# Side-chain substitutions in a minibinder against a bacterial DUF4864 protein

A tyrosine, lying in a loop between two helical segments, was the lone tyrosine at the site studied here on a bacterial DUF4864 domain-containing protein. Around it were leucines and glutamates, and both the neighbouring helices and the nearby strands carried arginines. The binder was a helical miniprotein of 76 residues. All structures and effects on binding described below were predicted by computer, and none was measured in the laboratory.

Target sequence: MPTSSDSLPAPSPDWSPEDVVRLQVDALGDNDAPHADAGIEAAFRFASPANKRATGPLERFRLLFETEAYGPMLDHDGARYSAVQQTDTQARMGVMLSTESGSVGYVFRLSKQTQAPYQDCWMTDGVRRVPVSSISA

Starting binder sequence: MRRYPYELTEEEKAELEELFKRSPDEIVRFARENADKMSNRELAAILIYLYERGFPEHVEVMWEIIERKNAGELDQ

In the starting model, the binder's N-terminal loop ran from target D32 and D37 to the stretch between E66 and L74. Binder helix 3 lay across target L63, L64, T67 and Y70, and helix 4 faced A54 and R60. Each variant was made from the best design so far and compared with it.

## Helices 3 and 4 across the middle of the site

The first variant, R41Q, replaced an arginine in binder helix 3 that packed against target E66. The substitution was expected to hurt. Q41 made no lasting contact, and the binder moved: its R3 and Y4 let go of target D37, while Y4 picked up T67, E68 and G71. A shorter, neutral side chain may have been a poorer neighbour for the acidic E66.

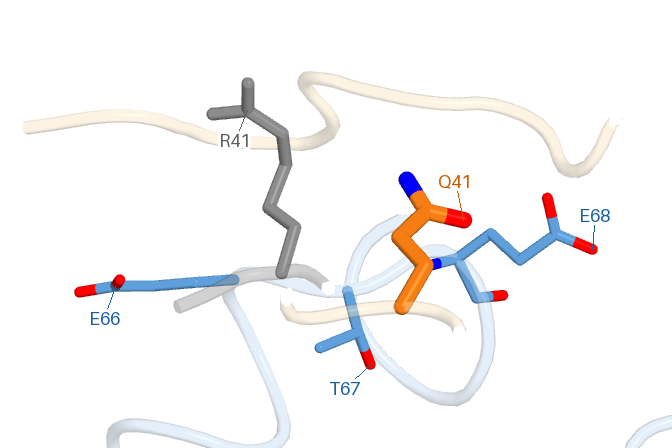
Binder substitution R41Q near target E66, T67 and E68, with the old side chain in gray, the new one in orange and target residues in blue. Throughout, dashed lines are the polar contacts of just the one model drawn; only those that persist from model to model count as bonds in the text.

R41H put a histidine in place of the same arginine beside target E66. This variant also came out behind in the prediction. H41 did pack on E66, but the binder again shifted. Its Y51 gained hydrogen bonds to target N51 and the D125 backbone, while R3 lost its salt bridge to target D32 and Y4 left D37. Touching E66 was evidently not enough, and the two results together suggested that arginine's length or charge helped hold the starting arrangement. R41 was retained.

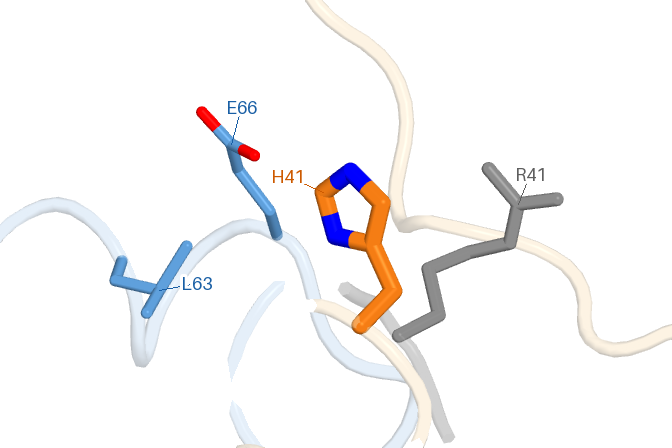
Binder substitution R41H with target L63 and E66.

The next variant combined E52Q in helix 3 with W63F in helix 4. Binder E52 had only grazed target R128, whereas W63 had packed on R60, L63 and L64 and hydrogen-bonded to the A54 backbone. The pair gave a large predicted gain and was carried forward. Q52 rested on target Y70 and R128, and F63 on A54, T55, R60 and L63. The binder repositioned, giving up the salt bridges from R3 to target D32 and D37 and the hydrogen bond from Y4 to D37, and bringing Y4 onto T67, E68 and G71. Phenylalanine cannot donate tryptophan's hydrogen bond, but its smaller ring may have let the helices seat better. This variant alone could not divide the credit between the substitutions.

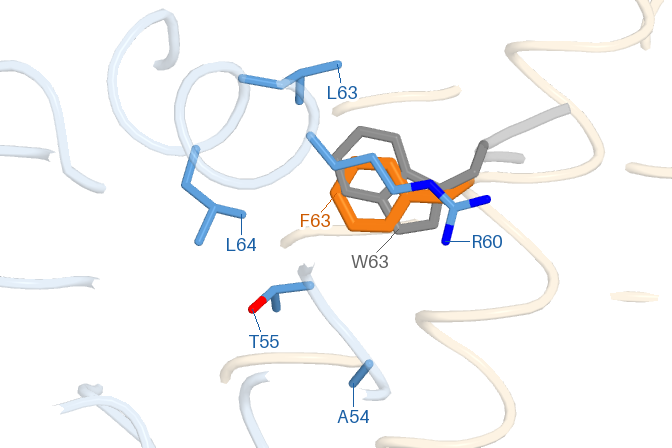
Binder substitution W63F among target A54, T55, R60, L63 and L64.

Q52H and F63L then altered the same positions, removing the binder glutamine from target Y70 and R128 and the phenylalanine from A54, T55, R60 and L63. The variant was expected to be a much weaker binder. It could not be placed reliably on the target, so no new contacts could be assigned. Leucine might have underfilled the space of the flat ring, or histidine might have fitted poorly beside R128; either or both could have been responsible.

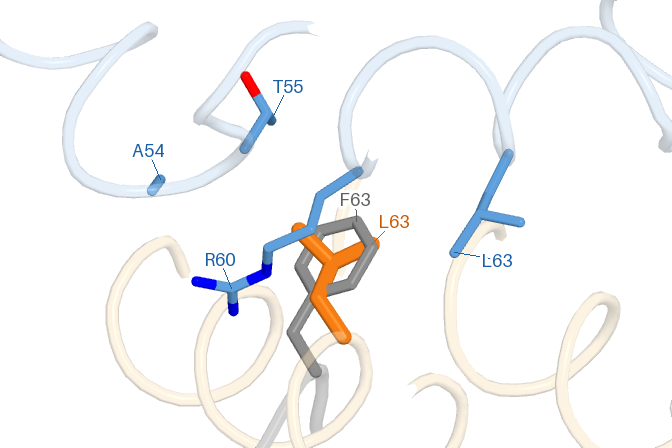
Binder substitution F63L with target A54, T55, R60 and L63.

A44M lengthened an alanine in binder helix 3 that by then made only slight contact with target L63. The modelled interaction got stronger, and this variant became the best design so far. M44 packed on both L63 and T67 of the target. Elsewhere, binder Q52 gained a backbone hydrogen bond to target R109, although Y6 lost L63 and F63 lost A54 and L63. The flexible, nonpolar methionine probably covered leucine and threonine surface that alanine was too short to reach.

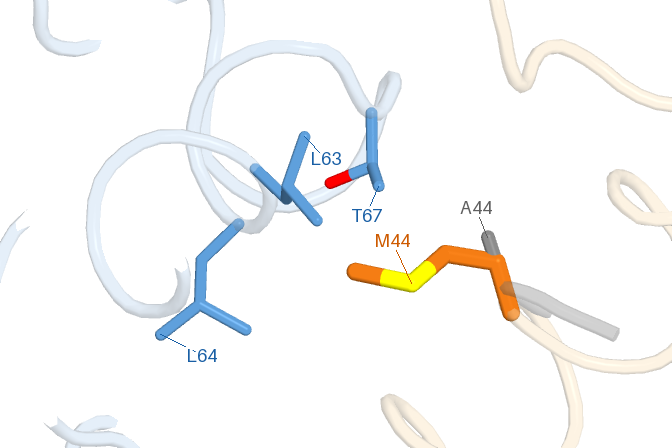
Binder substitution A44M with target L63, L64 and T67.

## Helix 4 beside target A54 and R60

E64D shortened a binder glutamate that lay at the edge of contact with target R60. The prediction was essentially unchanged, and the substitution was not kept. D64 formed a salt bridge with R60, but binder E67 already paired with that arginine, so another acidic partner may have had little to add.

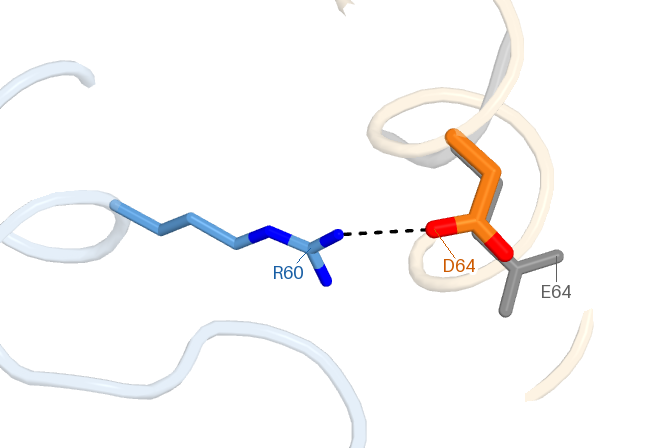
Binder substitution E64D beside target R60.

E60A trimmed a binder glutamate that had bridged to target R60 in the starting model but now only brushed R53 and A54. It was expected neither to help nor to hurt. A60 remained marginally in touch with target R53, A54 and R60, and the backbone hydrogen bond from binder Q52 to target R109 disappeared. Neither that bond nor the glutamate seemed essential.

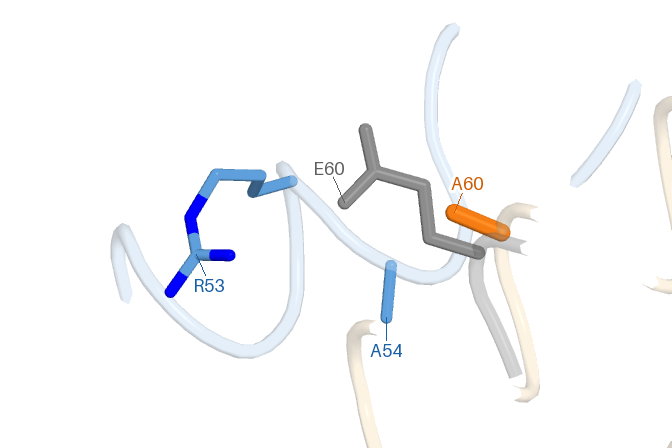
Binder substitution E60A near target R53 and A54.

P56N and N70K were made together in helix 4. Binder P56 had lightly touched target A50 and A54, and N70 had no persistent partner. The variant came out level in the prediction and was set aside. N56 packed on target A54, as did binder E60, while K70 stayed clear of the target. A little extra contact at this edge apparently counted for little.

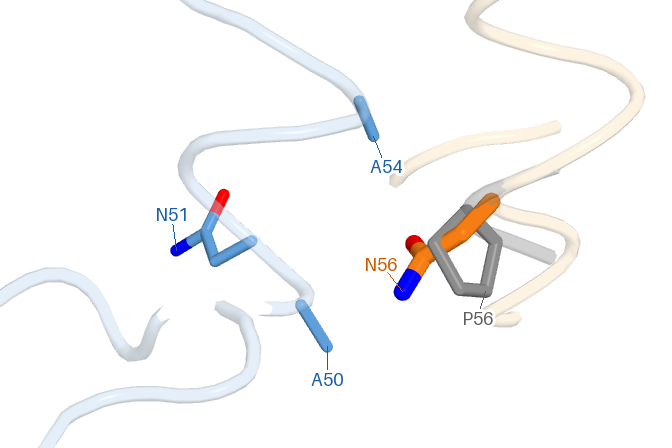
Binder substitution P56N near target A50, N51 and A54.

E67D shortened the binder glutamate that formed a salt bridge with target R60. The modelled interaction held steady, and E67 stayed. D67 preserved the bridge, and binder E60 came to rest on target A54. The long, flexible arginine could presumably reach an acid of either length.

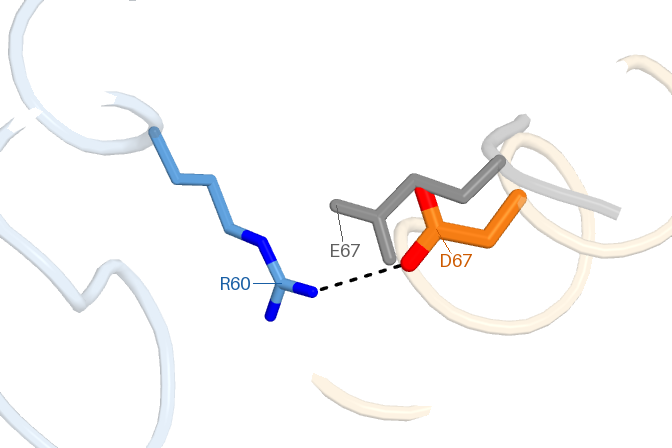
Binder substitution E67D beside target R60.

## The N-terminal loop and the helix ends

Y6R in the binder's N-terminal loop was paired with K13E in helix 1. Y6 had packed on target E66 and T67 and shared a backbone-to-backbone hydrogen bond with E66, while K13 had formed a salt bridge with E68. The result was a predicted loss. Neither new residue held on to the target, and binder M44 lost T67. Removing the ring may have loosened the loop, and reversing the lysine's charge would have disfavoured an approach to E68, but the effects could not be separated.

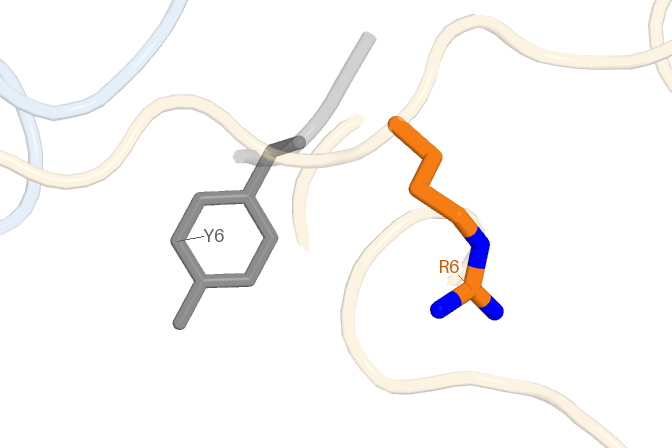
Binder substitution Y6R, with the old binder overlaid on the new pose and no target residue near enough to be drawn.

E73L replaced a glutamate near the end of binder helix 4 that had no regular contact with the target. It made no appreciable difference to the prediction. L73 was equally uninvolved, so the added hydrophobic surface presumably had nothing on the target to cover.

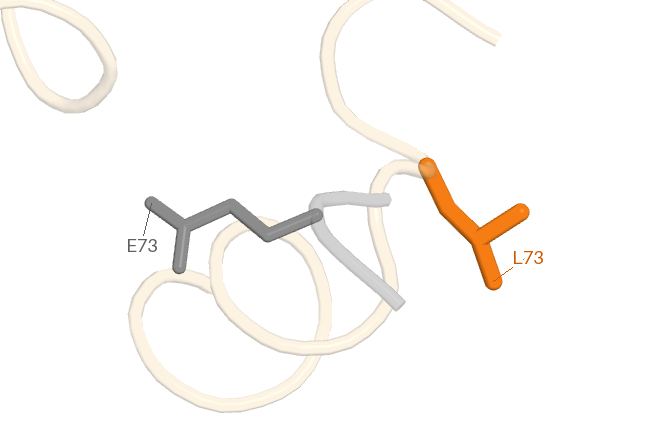
Binder substitution E73L, with the old binder overlaid on the new pose and no target residue within drawing range.

Q52E restored the original glutamate near the end of helix 3, where binder Q52 had packed on target Y70 and R128 and hydrogen-bonded through its backbone to R109. The variant was expected to bind about as well, and Q52 remained. E52 kept the R109 bond and the R128 packing, left Y70, and added a hydrogen bond to the target R129 backbone. Because this reversal cost little, W63F was the likelier source of the earlier large predicted gain, although the comparison was made with M44 already present.

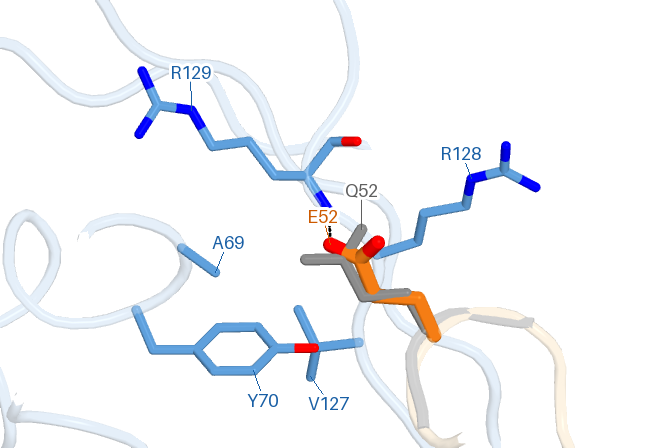
Binder substitution Q52E among target A69, Y70, V127, R128 and R129.

E7P replaced a glutamate in the binder's loop that sat close to the similarly charged target E68. The modelled interaction got weaker. P7 had no stable contact, and neighbouring Y6 lost both its backbone bond to target E66 and its packing on E66 and T67, while binder R2 gained contact with target L74. Proline restricts the backbone, and it probably bent the loop out of place, outweighing any relief of charge repulsion.

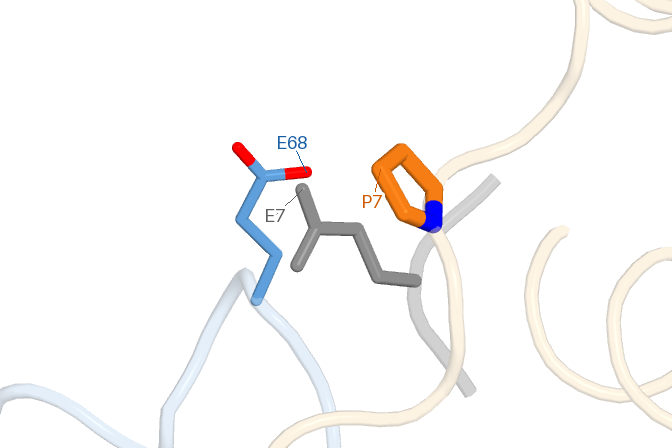
Binder substitution E7P near target E68.

Y6F removed the hydroxyl from the binder tyrosine that lay on target E66 and T67 and bonded to the E66 backbone. There was neither a predicted gain nor a loss, and Y6 was retained. F6 kept those contacts and also reached target L63, while binder Q52 exchanged its bond to target R109 for one to the R129 backbone. The hydroxyl thus appeared dispensable, with the ring and main chain providing the contact.

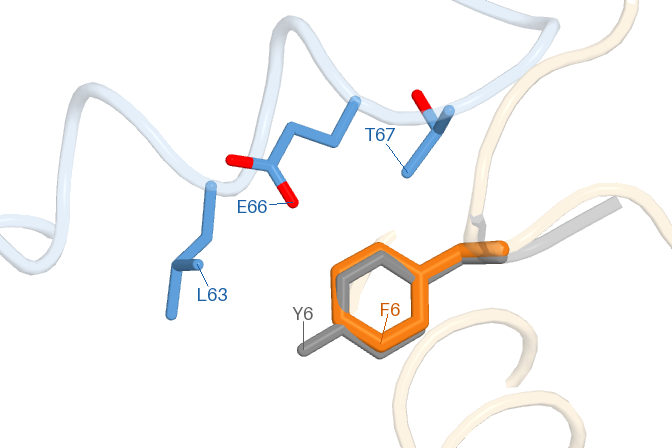
Binder substitution Y6F with target L63, E66 and T67.

## The rim at target A54, R109 and R128

E60V placed a branched, nonpolar residue where the binder glutamate skimmed target R53 and A54. The variant came out even in the prediction. V60 packed on A54, but binder Y51 lost target L64 and Q52 lost its bond to R109, so small changes may have offset one another.

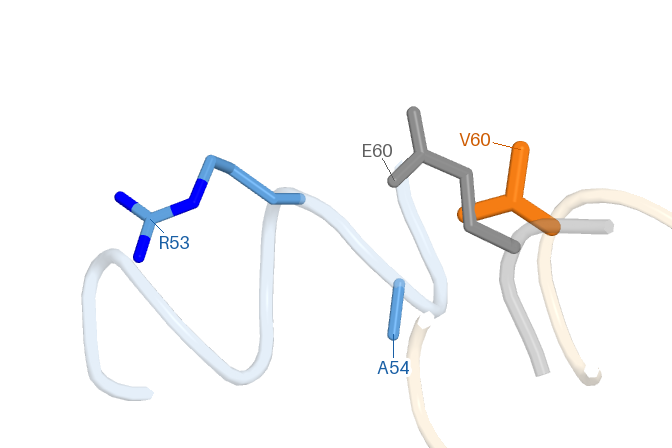
Binder substitution E60V near target R53 and A54.

E60R reversed the charge of that same binder glutamate on the fringe of target R53 and A54. Predicted binding was again little affected. The new arginine made only glancing contact with target R53, A54 and R60. With acidic, basic and nonpolar residues all tolerated, position 60 was probably too peripheral to matter much, and E60 stayed.

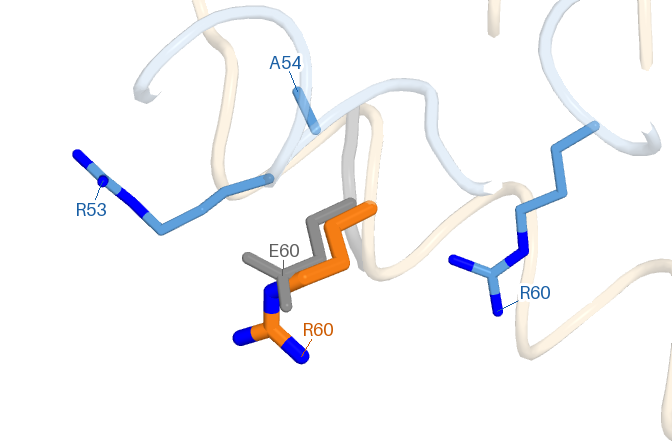
Binder substitution E60R near target R53, A54 and R60.

Q52Y introduced an aromatic ring in place of the binder glutamine that touched target Y70, R128 and R109. It was expected to be a weaker binder. Y52 still packed on Y70 and R128 and hydrogen-bonded to the target R129 backbone. However, binder Y4 lost target E66, I48 lost T67, and the salt bridge from K13 to target E68 broke. The bulky ring may have levered the binder away from the target's loop, something the slimmer glutamine and glutamate avoided.

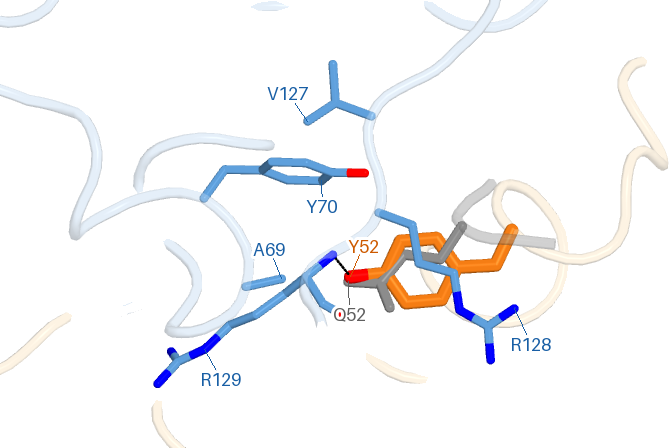
Binder substitution Q52Y among target A69, Y70, V127, R128 and R129.

G54Q added a side chain in the binder loop after helix 3, where glycine had scarcely reached target R109. The modelled interaction stayed much the same, and the substitution was not adopted. Q54 packed on and hydrogen-bonded to R109, and binder E7 packed against target E68, but binder Q52 lost its own R109 bond and Y51 lost target L64. The new contacts seemed to replace existing ones without adding to them.

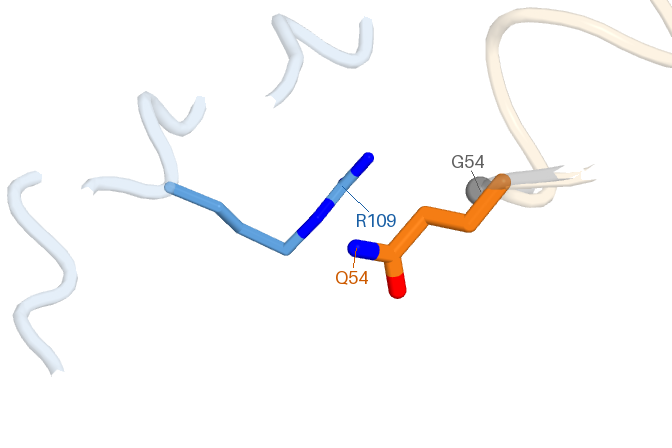
Binder substitution G54Q beside target R109.

## The interface as a whole

The best design overall carried A44M, E52Q and W63F. It came out far ahead of the starting design in the prediction, and its interface was modelled with confidence.

Final binder sequence: MRRYPYELTEEEKAELEELFKRSPDEIVRFARENADKMSNRELMAILIYLYQRGFPEHVEVMFEIIERKNAGELDQ

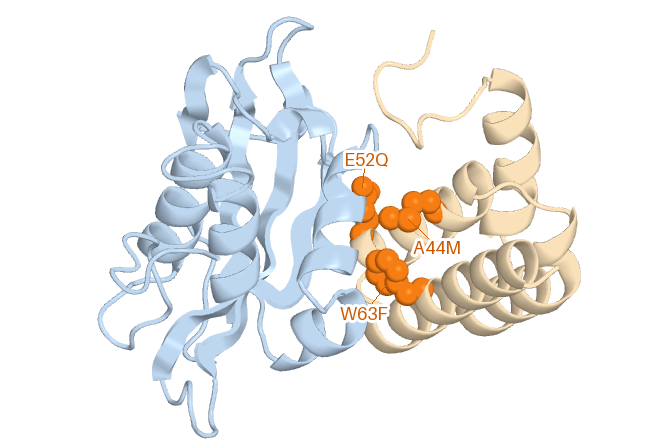
The final complex, with the target in pale blue, the binder in pale orange and the side chains that differ from the start as orange spheres.

The predictions favoured a largely nonpolar centre over target L63, L64, T67 and Y70. Methionine, a long hydrophobic side chain, suited binder position 44, and phenylalanine was the preferred residue at 63, against target T55 and R60. Binder I48 and Y51 covered target L64 and Y70, with Y51 also hydrogen-bonding to target N51, although neither position was varied. Position 52 accepted a slender polar residue, glutamine or glutamate, beside target R128.

Along target E66 to P72, the favoured models had binder Y4 lying across the surface, either tyrosine or phenylalanine at position 6, and a backbone hydrogen bond from that position to E66. Binder K13 paired with target E68, and either acid at binder position 67 paired with target R60. Extra contacts at the rim, from binder positions 54, 56, 60 or 64, brought no predicted gain.

The predictions argued against proline at binder position 7, tyrosine at 52, and the combinations Y6R with K13E and Q52H with F63L. Glutamine and histidine at 41 were also disfavoured, though tried only in the starting design. What the models favoured most was close packing in the middle of the site, with the binder's N-terminal loop left seated against target E66 and T67.